# A helical minibinder at the surface of a NUDIX hydrolase

The starting design is a helical minibinder of 93 residues that lies across the N-terminal loop and several strands of its target, a NUDIX hydrolase from Hyphomicrobiales.

Target sequence: MAHSKRPFFEEGEQCAALPFRMGKKGRPEIMLITSRETKRWIIPKGWPMKGKSDPEAAEQEAFEEAGIKGKIGTRKIGSYHYLKLRSDRDPVLCEVSVFPLKVKGEVKKWPEKDERCRQWFSFTEAVDLVDEDGLKELLLEWEDILTS

Starting binder: GESMVLILLSVGIDPIALVRFLLKMQKYFVKLKEIKKIKDKKKRKKLSKKVLKKLKKLLKKFIEDNKEEFGGDKELENHVLNVLEAEVQDFVQ

Here is the predicted structure of the unmutated complex.
């Protein structure tokens, strides 16, 4: 749920899953998905859900948006910011809390299959594909953790 | 009224640069929320003017850093500064 007070722009909080797997030769990979309207590469994310912890909400968004299942970490990797545009309303400056999701399965049918693409990338590729500076930083940090 | 953020988006400024700018403004946003709670109208006005001066400085630098997108349109540059001032005044009043 967005929780903000309004002098200039709205502020909001979201939860995201960083979906990863260990690929060939132990090289980690990350799954990105396309945003619905602008078709930009992002990680699965959404608003907090009533009755769910932030990691649980992130895990559910990953299933709904990317059709993936796995083990969600309960410790936040970090957060990043992006500007969420809304029709006929002020934009929202969103802080996104990011939780690691070790992917164990992908389904062929999922709620948002017809609206989004999903694809595995190396972390190096993903850093170049995502827009947000803070997200690029989190990807690099998590890759370091996975390979240390 | 008009929104500084929407004007900056309409100019074509890189959303990444805009996010960084808005994050710099957040600490002054917190100060304005505190100032709004002050009962003394003269003190509120004095303190809000001080914060506004700093916000204008940030916005002027941001405009300069994104001069190409503004196309040298001084009227537009002045307009967005005036919108910021109006937004601060409306919030604190």
């Amino acid at each position: 749920m967005a929780h903000s007070k309004r002098p200039f722009f709205e502020e909001g909080e979201q939860c995201a899953a960083l979906p990863f797997r260990m690929g060939k030769k132990g090289r980690p990979e990350i799954m990105l998905i396309t945003s619905r309207e602008t078709k930009r590469w992002i990680i699965p994310k959404g608003w907090p859900m009533k009755g769910k912890s932030d990691p649980e909400a992130a895990e559910q968004e990953a299933f709904e948006e990317a059709g993936i299942k796995g083990k969600i970490g309960t410790r936040k990797i970090g957060s990043y910011h992006y500007l969420k545009l809304r029709s006929d309303r002020d934009p929202v400056l969103c802080e996104v809390s990011v939780f690691p999701l070790k992917v164990k399965g992908e389904v062929k049918k999922w709620p948002e299959k017809d609206e989004r693409c999903r694809q595995w990338f190396s972390f190096t590729e993903a850093v170049d594909l995502v827009d947000e500076d803070g997200l690029k930083e989190l990807l690099l940090e998590w890759e370091d953790i996975l390979t240390s | 009224g008009e929104s500084m953020v929407l004007i900056l988006l309409s100019v074509g400024i890189d959303p990444i640069a805009l996010v960084r700018f808005l994050l710099k403004m957040q600490k002054y946003f917190v100060k304005l929320k505190e100032i709004k709670k002050i009962k003394d109208k003269k003190k509120r006005k004095k303190l809000s003017k001080k914060v506004l001066k700093k916000l204008k400085k940030l916005l002027k630098k941001f405009i300069e850093d994104n001069k190409e997108e503004f196309g040298g349109d001084k009227e537009l540059e002045n307009h967005v500064l005036n919108v910021l001032e109006a937004e601060v005044q409306d919030f604190v009043q």

Binder helix 2 runs from target D131 and D133, over strand residues H81, L83 and L93, to the loop bearing P7, F8 and F9. Helix 4 flanks target F8, while helix 1 rests near target L85 and P91. All structures, and the effects of all substitutions, are computed rather than measured. Each variant is made from and compared with the best design so far, called the template.

## The central helix and its flanks

The first substitution, L23I, alters a helix 2 leucine resting on target H81. Neither template nor variant is predicted to be the better binder. Isoleucine still meets H81, probably because its size and hydrophobicity are similar. A tie leaves the template unchanged.

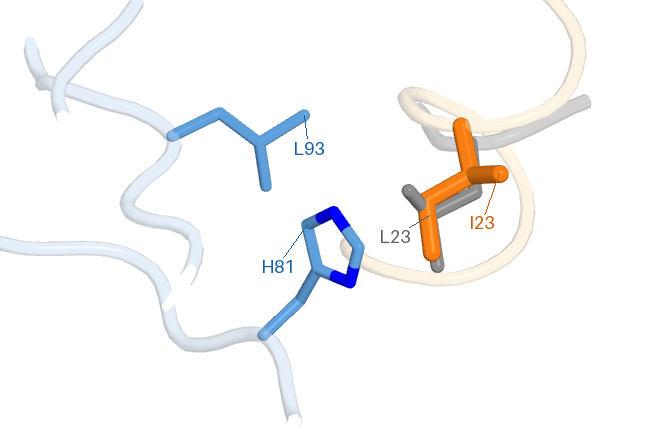
Binder L23I beside target H81 and L93, with the old side chain gray, the new one orange and target residues blue. Throughout, dashed lines are the polar contacts of just the one model drawn; the description keeps to bonds found in a majority of the models.

In S3A+V19A+E87P, the original serine grazes target F8 and D90, the valine sits among target H81, Y82, L83 and L93, and the glutamate lies against F8. This variant is expected to bind far less tightly than the template. It has no reliable placement, perhaps because alanine underfills the strand surface or proline disrupts helix 4.

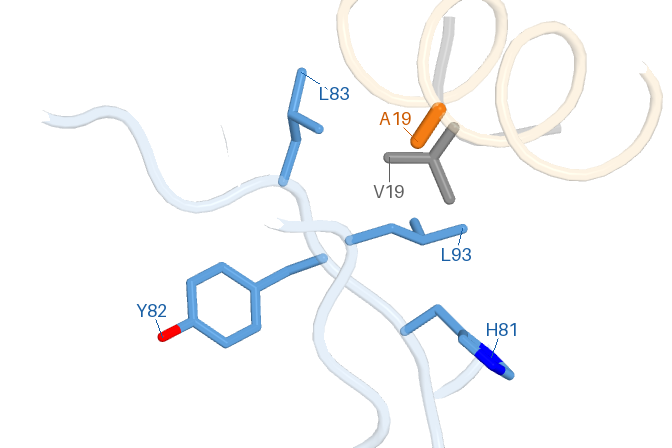
V19A, laid onto the template's pose, among target H81, Y82, L83 and L93.

V19Q+L22W+F91L changes the same valine, a leucine touching target F9, and a phenylalanine touching target R6 and P7. Taken together, these substitutions appear to disfavor predicted binding strongly. No convincing complex emerges. A buried amide or a crowded tryptophan could be responsible, but the effects cannot be separated.

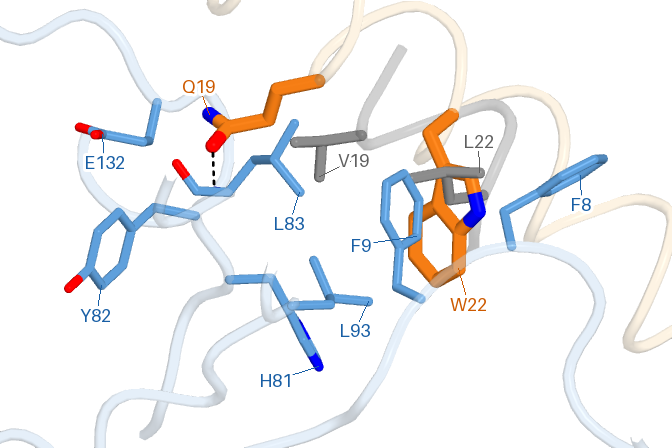
V19Q and L22W near target F8, F9, H81, L83 and L93.

F29Y adds a hydroxyl to a helix 2 ring that meets target P7, F8 and E11. If tested, it is expected to come out level with the template. Tyrosine hydrogen-bonds to E11 and also reaches target F9 and L93, but the binder shifts and exchanges contacts elsewhere, which may cancel the gain.

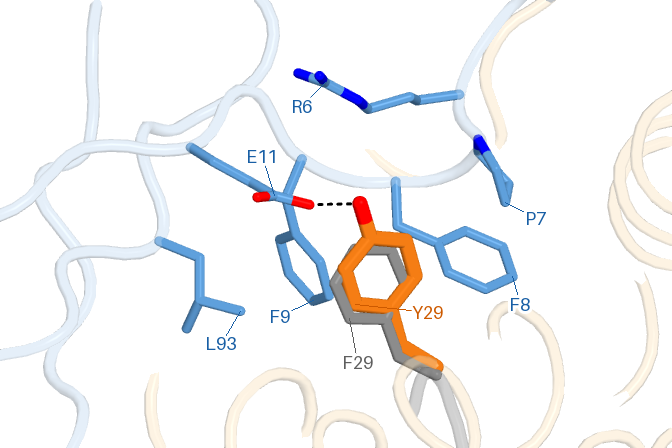
F29Y near target P7, F8, F9 and E11, with the old binder laid onto the new pose.

L32M replaces a helix 2 leucine lying against target F8. Of the two designs, neither is the better binder in the prediction. Methionine keeps the contact, suggesting that either nonpolar chain serves.

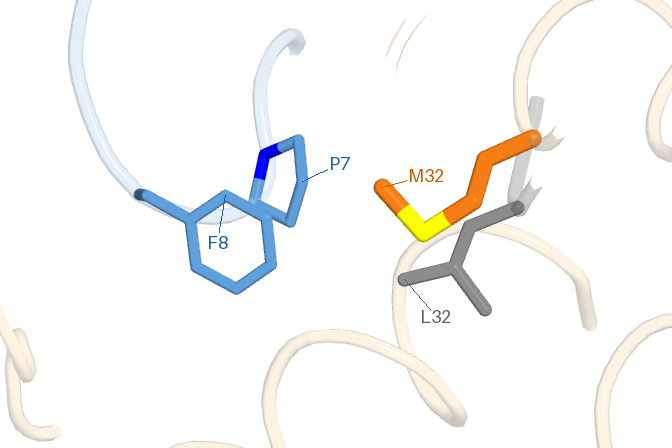
L32M beside target P7 and F8.

R20Y+F91Y replaces an arginine salt-bridged to target D133 and the ring beside target R6 and P7. The variant is predicted to bind about as well as the template. Its pose is different, with binder Y20 on target R40 and binder Y91 on target F8 and F9, so the tie says little about the original salt bridge.

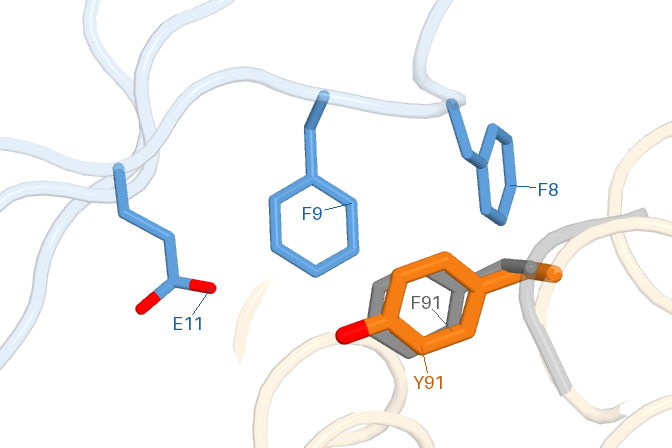
F91Y near target F8, F9 and E11, with the old binder laid onto the new pose.

## Around the target's N-terminal loop

S3N changes the binder loop serine that only brushes target F8 and D90. Taken on its own, it appears to favor binding in the model, and the variant becomes the template. Asparagine lies against F8 and hydrogen-bonds both to its backbone and to D90. The amide probably bridges partners that the shorter serine cannot engage.

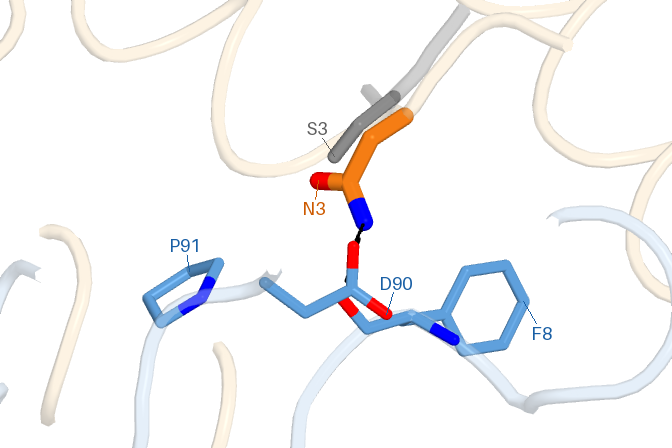
S3N beside target F8, D90 and P91.

E87L replaces the helix 4 glutamate that leans on target F8. If tested, it is expected to fall far behind the template. The binder has no dependable pose, although leucine might seem a natural partner for a ring. The position may need a chain that touches F8 while presenting a charged tip to solvent.

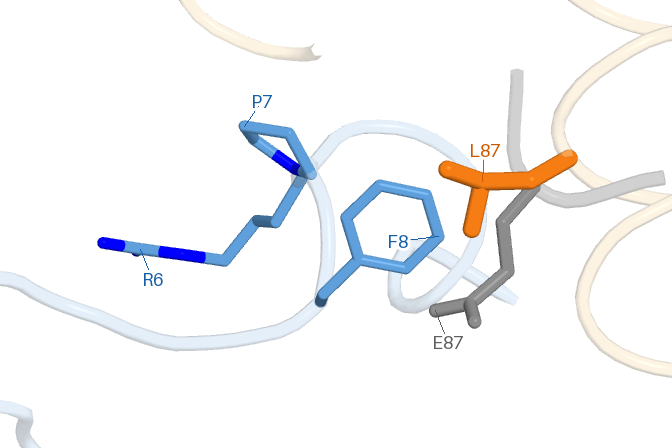
E87L, laid onto the template's pose, near target R6, P7 and F8.

M4F+L23P+L84Y alters two binder residues touching target F8, at positions 4 and 84, and the leucine on target H81. Neither variant nor template emerges as the better predicted binder. Both new rings meet F8 and proline touches target H81 and L93, while binder N3 loses its bond to the F8 backbone. The contacts do not explain why proline is tolerated within a helix.

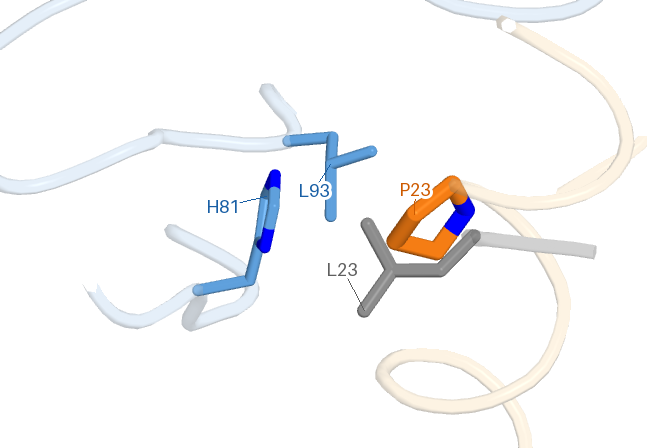
L23P beside target H81 and L93.

N3R+E87Y+Q93W replaces the asparagine bridging target F8 and D90, the glutamate on F8, and a terminal glutamine with no steady partner. Binding is predicted to be much weaker than the template's. No pose can be assigned with confidence, plausibly because both the bridge and the glutamate are gone.

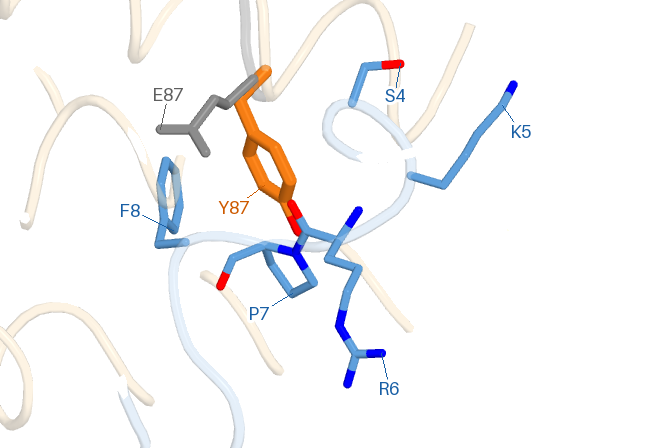
E87Y, laid onto the template's pose, along target S4 to F8.

N3Q+L18M+E87D revisits positions 3 and 87 and changes a helix 2 leucine touching target L83. As a set, these substitutions appear to disfavor modelled binding severely. The placement is again uncertain. Because each keeps its chemical class, side-chain length or shape probably matters at one or more of these sites.

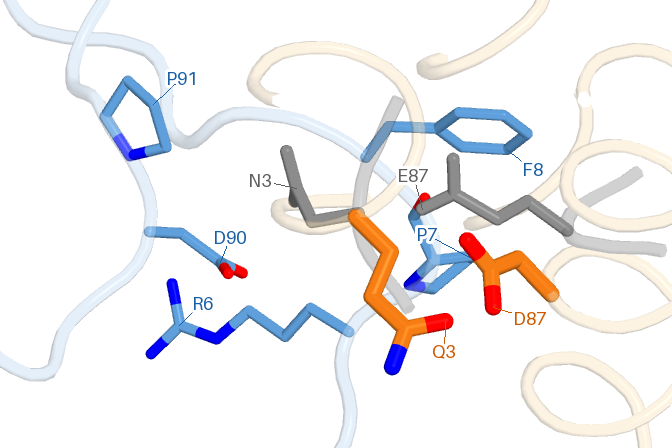
N3Q and E87D near target P7, F8 and D90.

K33D reverses the charge of a helix 2 residue with no steady target contact. If tested, it is expected to finish level with the template, which is retained. Aspartate finds no lasting partner either, a likely reason for the tie.

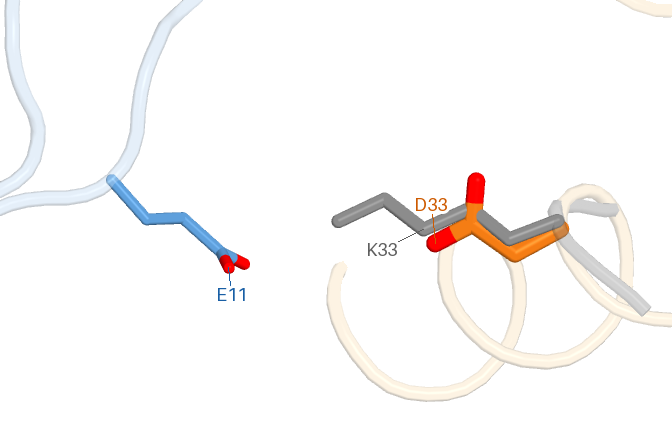
K33D shown with target E11.

Q26N+K33D combines that reversal with the shortening of a helix 2 glutamine resting on target L93. Of the two designs, the better predicted binder is the variant, and both substitutions are carried forward. Binder N26 hydrogen-bonds to target R6 and E11 and touches F9, while binder D33 now forms a salt bridge with R6. Since K33D alone is neutral, Q26N seems necessary to the gain, perhaps by holding R6 within the aspartate's reach. Whether it would suffice alone is unknown.

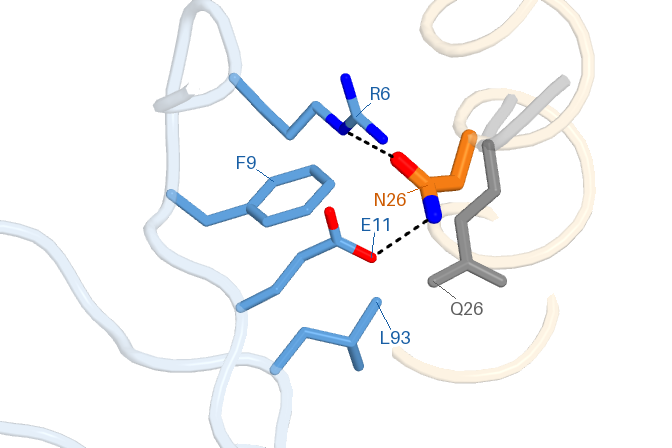
Q26N among target R6, F9, E11 and L93.

## Helix 1 and the strand surface

V5R+L23K+L84Q replaces nonpolar binder residues touching, respectively, target P91, the H81 and L93 pair, and F8. The variant is expected to bind far more weakly than the template. No trustworthy pose results, probably because charged and polar groups are costly to bury against these surfaces.

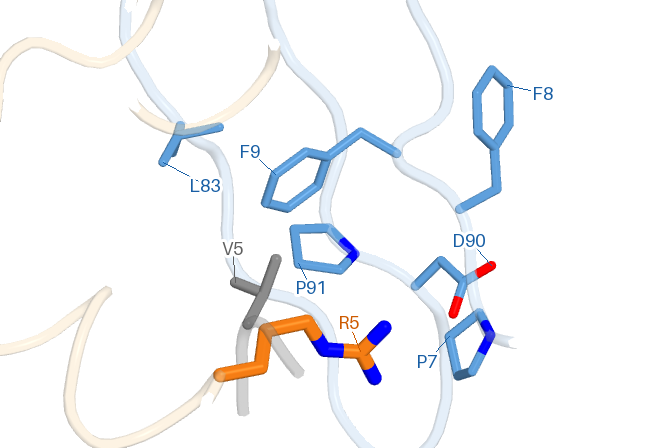
V5R near target F8, F9, L83 and P91.

V5Q changes only the helix 1 valine on target P91. By itself, it appears to disfavor predicted binding sharply. The binder again lacks a reliable placement, and both variants at this position fit a need for a compact hydrophobic side chain.

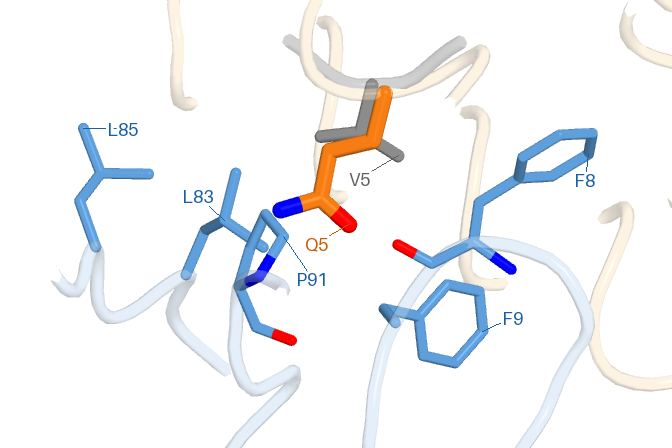
V5Q, laid onto the template's pose, near target F9, L83, L85 and P91.

## Along helix 2 and the interface rim

I16N+A17S+V30A changes three helix 2 residues: the isoleucine rests on target D131, the alanine has no steady partner, and the valine skims target R6. If tested, the variant is expected to come out far ahead, and it becomes the template. Binder N16 hydrogen-bonds to the backbones of target D131 and D133 and to the D133 side chain, whereas S17 and A30 acquire no partners. An amide plausibly suits this acidic patch better than a hydrocarbon does, although no variant isolates its contribution.

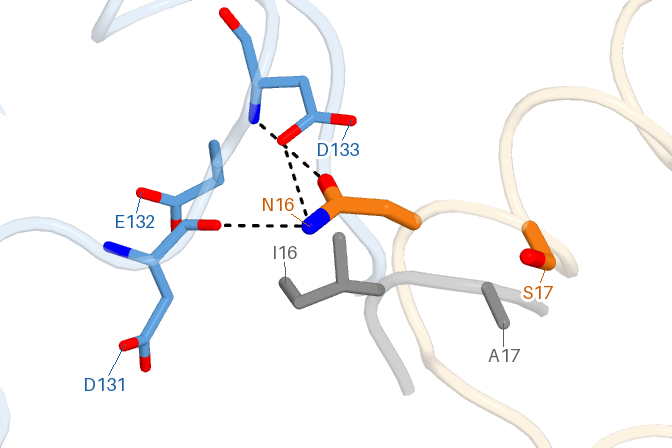
I16N and A17S beside target D131, E132 and D133.

N66H+V83T alters residues in helices 3 and 4 that make no steady target contact. Neither design is predicted to be the better binder, so the template stands. The new side chains also fail to engage the target, which probably accounts for the tie.

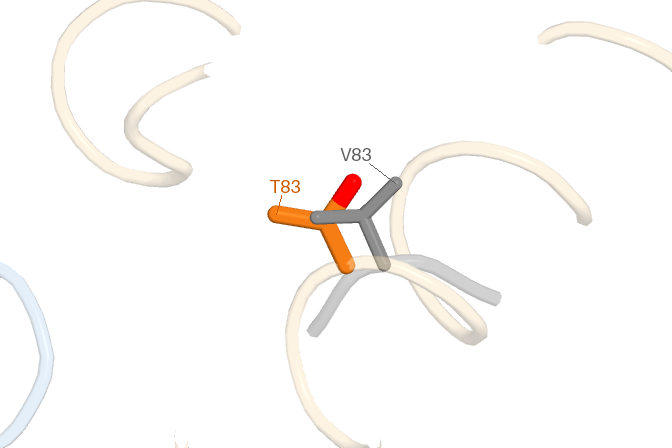
V83T, with no target residue close enough to be drawn.

L9N+N26W+D33S replaces a helix 1 leucine on target L85, the asparagine bonded to target R6 and E11, and the aspartate that now engages target H3, S4 and R6. The variant is predicted to bind less tightly than the template. Tryptophan retains contact with target F9 and a hydrogen bond to E11, but none to R6, while binder N9 and S33 scarcely reach target L85 and R6. A looser hold on R6 and the lost hydrophobic contact may both contribute.

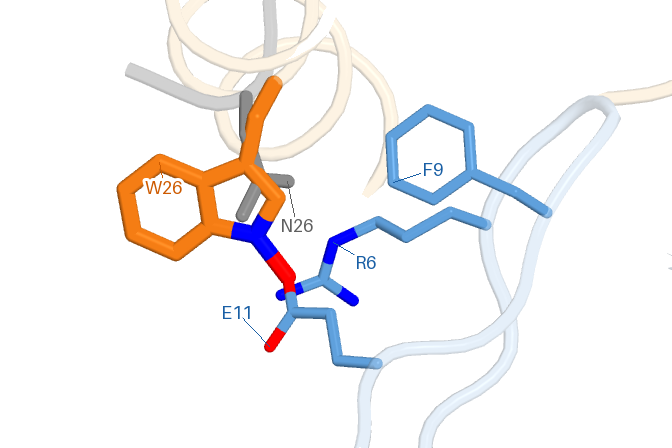
N26W beside target R6, F9 and E11.

## The interface as a whole

The best design overall carries S3N+I16N+A17S+Q26N+V30A+K33D. It is predicted to bind far better than the starting design, and its interface is modelled with confidence.

Final binder: GENMVLILLSVGIDPNSLVRFLLKMNKYFAKLDEIKKIKDKKKRKKLSKKVLKKLKKLLKKFIEDNKEEFGGDKELENHVLNVLEAEVQDFVQ

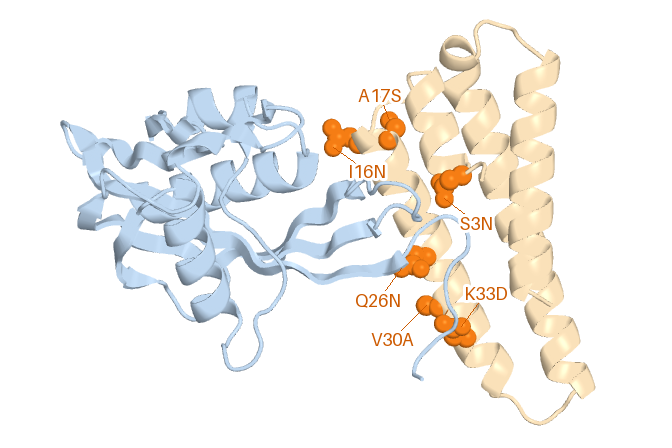
The final complex, with the target pale blue, the binder pale orange and side chains that differ from the start as orange spheres.

The predictions favor a hydrophobic center bordered by well-placed polar groups. In the center, binder L18, V19, L22 and L23 cover target H81, L83 and L93, while binder M4, M25, L84 and V88 surround target F8. Position 5 favors a compact nonpolar residue against target P91, and position 87 favors glutamate beside F8. At the border, the preferred design has asparagine at position 3 for target D90 and the F8 backbone, at 16 for target D131 and D133, and at 26 for target R6 and E11, with aspartate at 33 also pairing with R6.

The predictions argue most directly against a long polar residue at binder position 5 and leucine at 87. The other replacements of binder E87, a smaller or polar residue at 19, and larger side chains in place of N3 or N26 are also suspect, though seen only in combinations. Conservative exchanges at positions 23, 29 and 32 are tolerated but bring no predicted gain.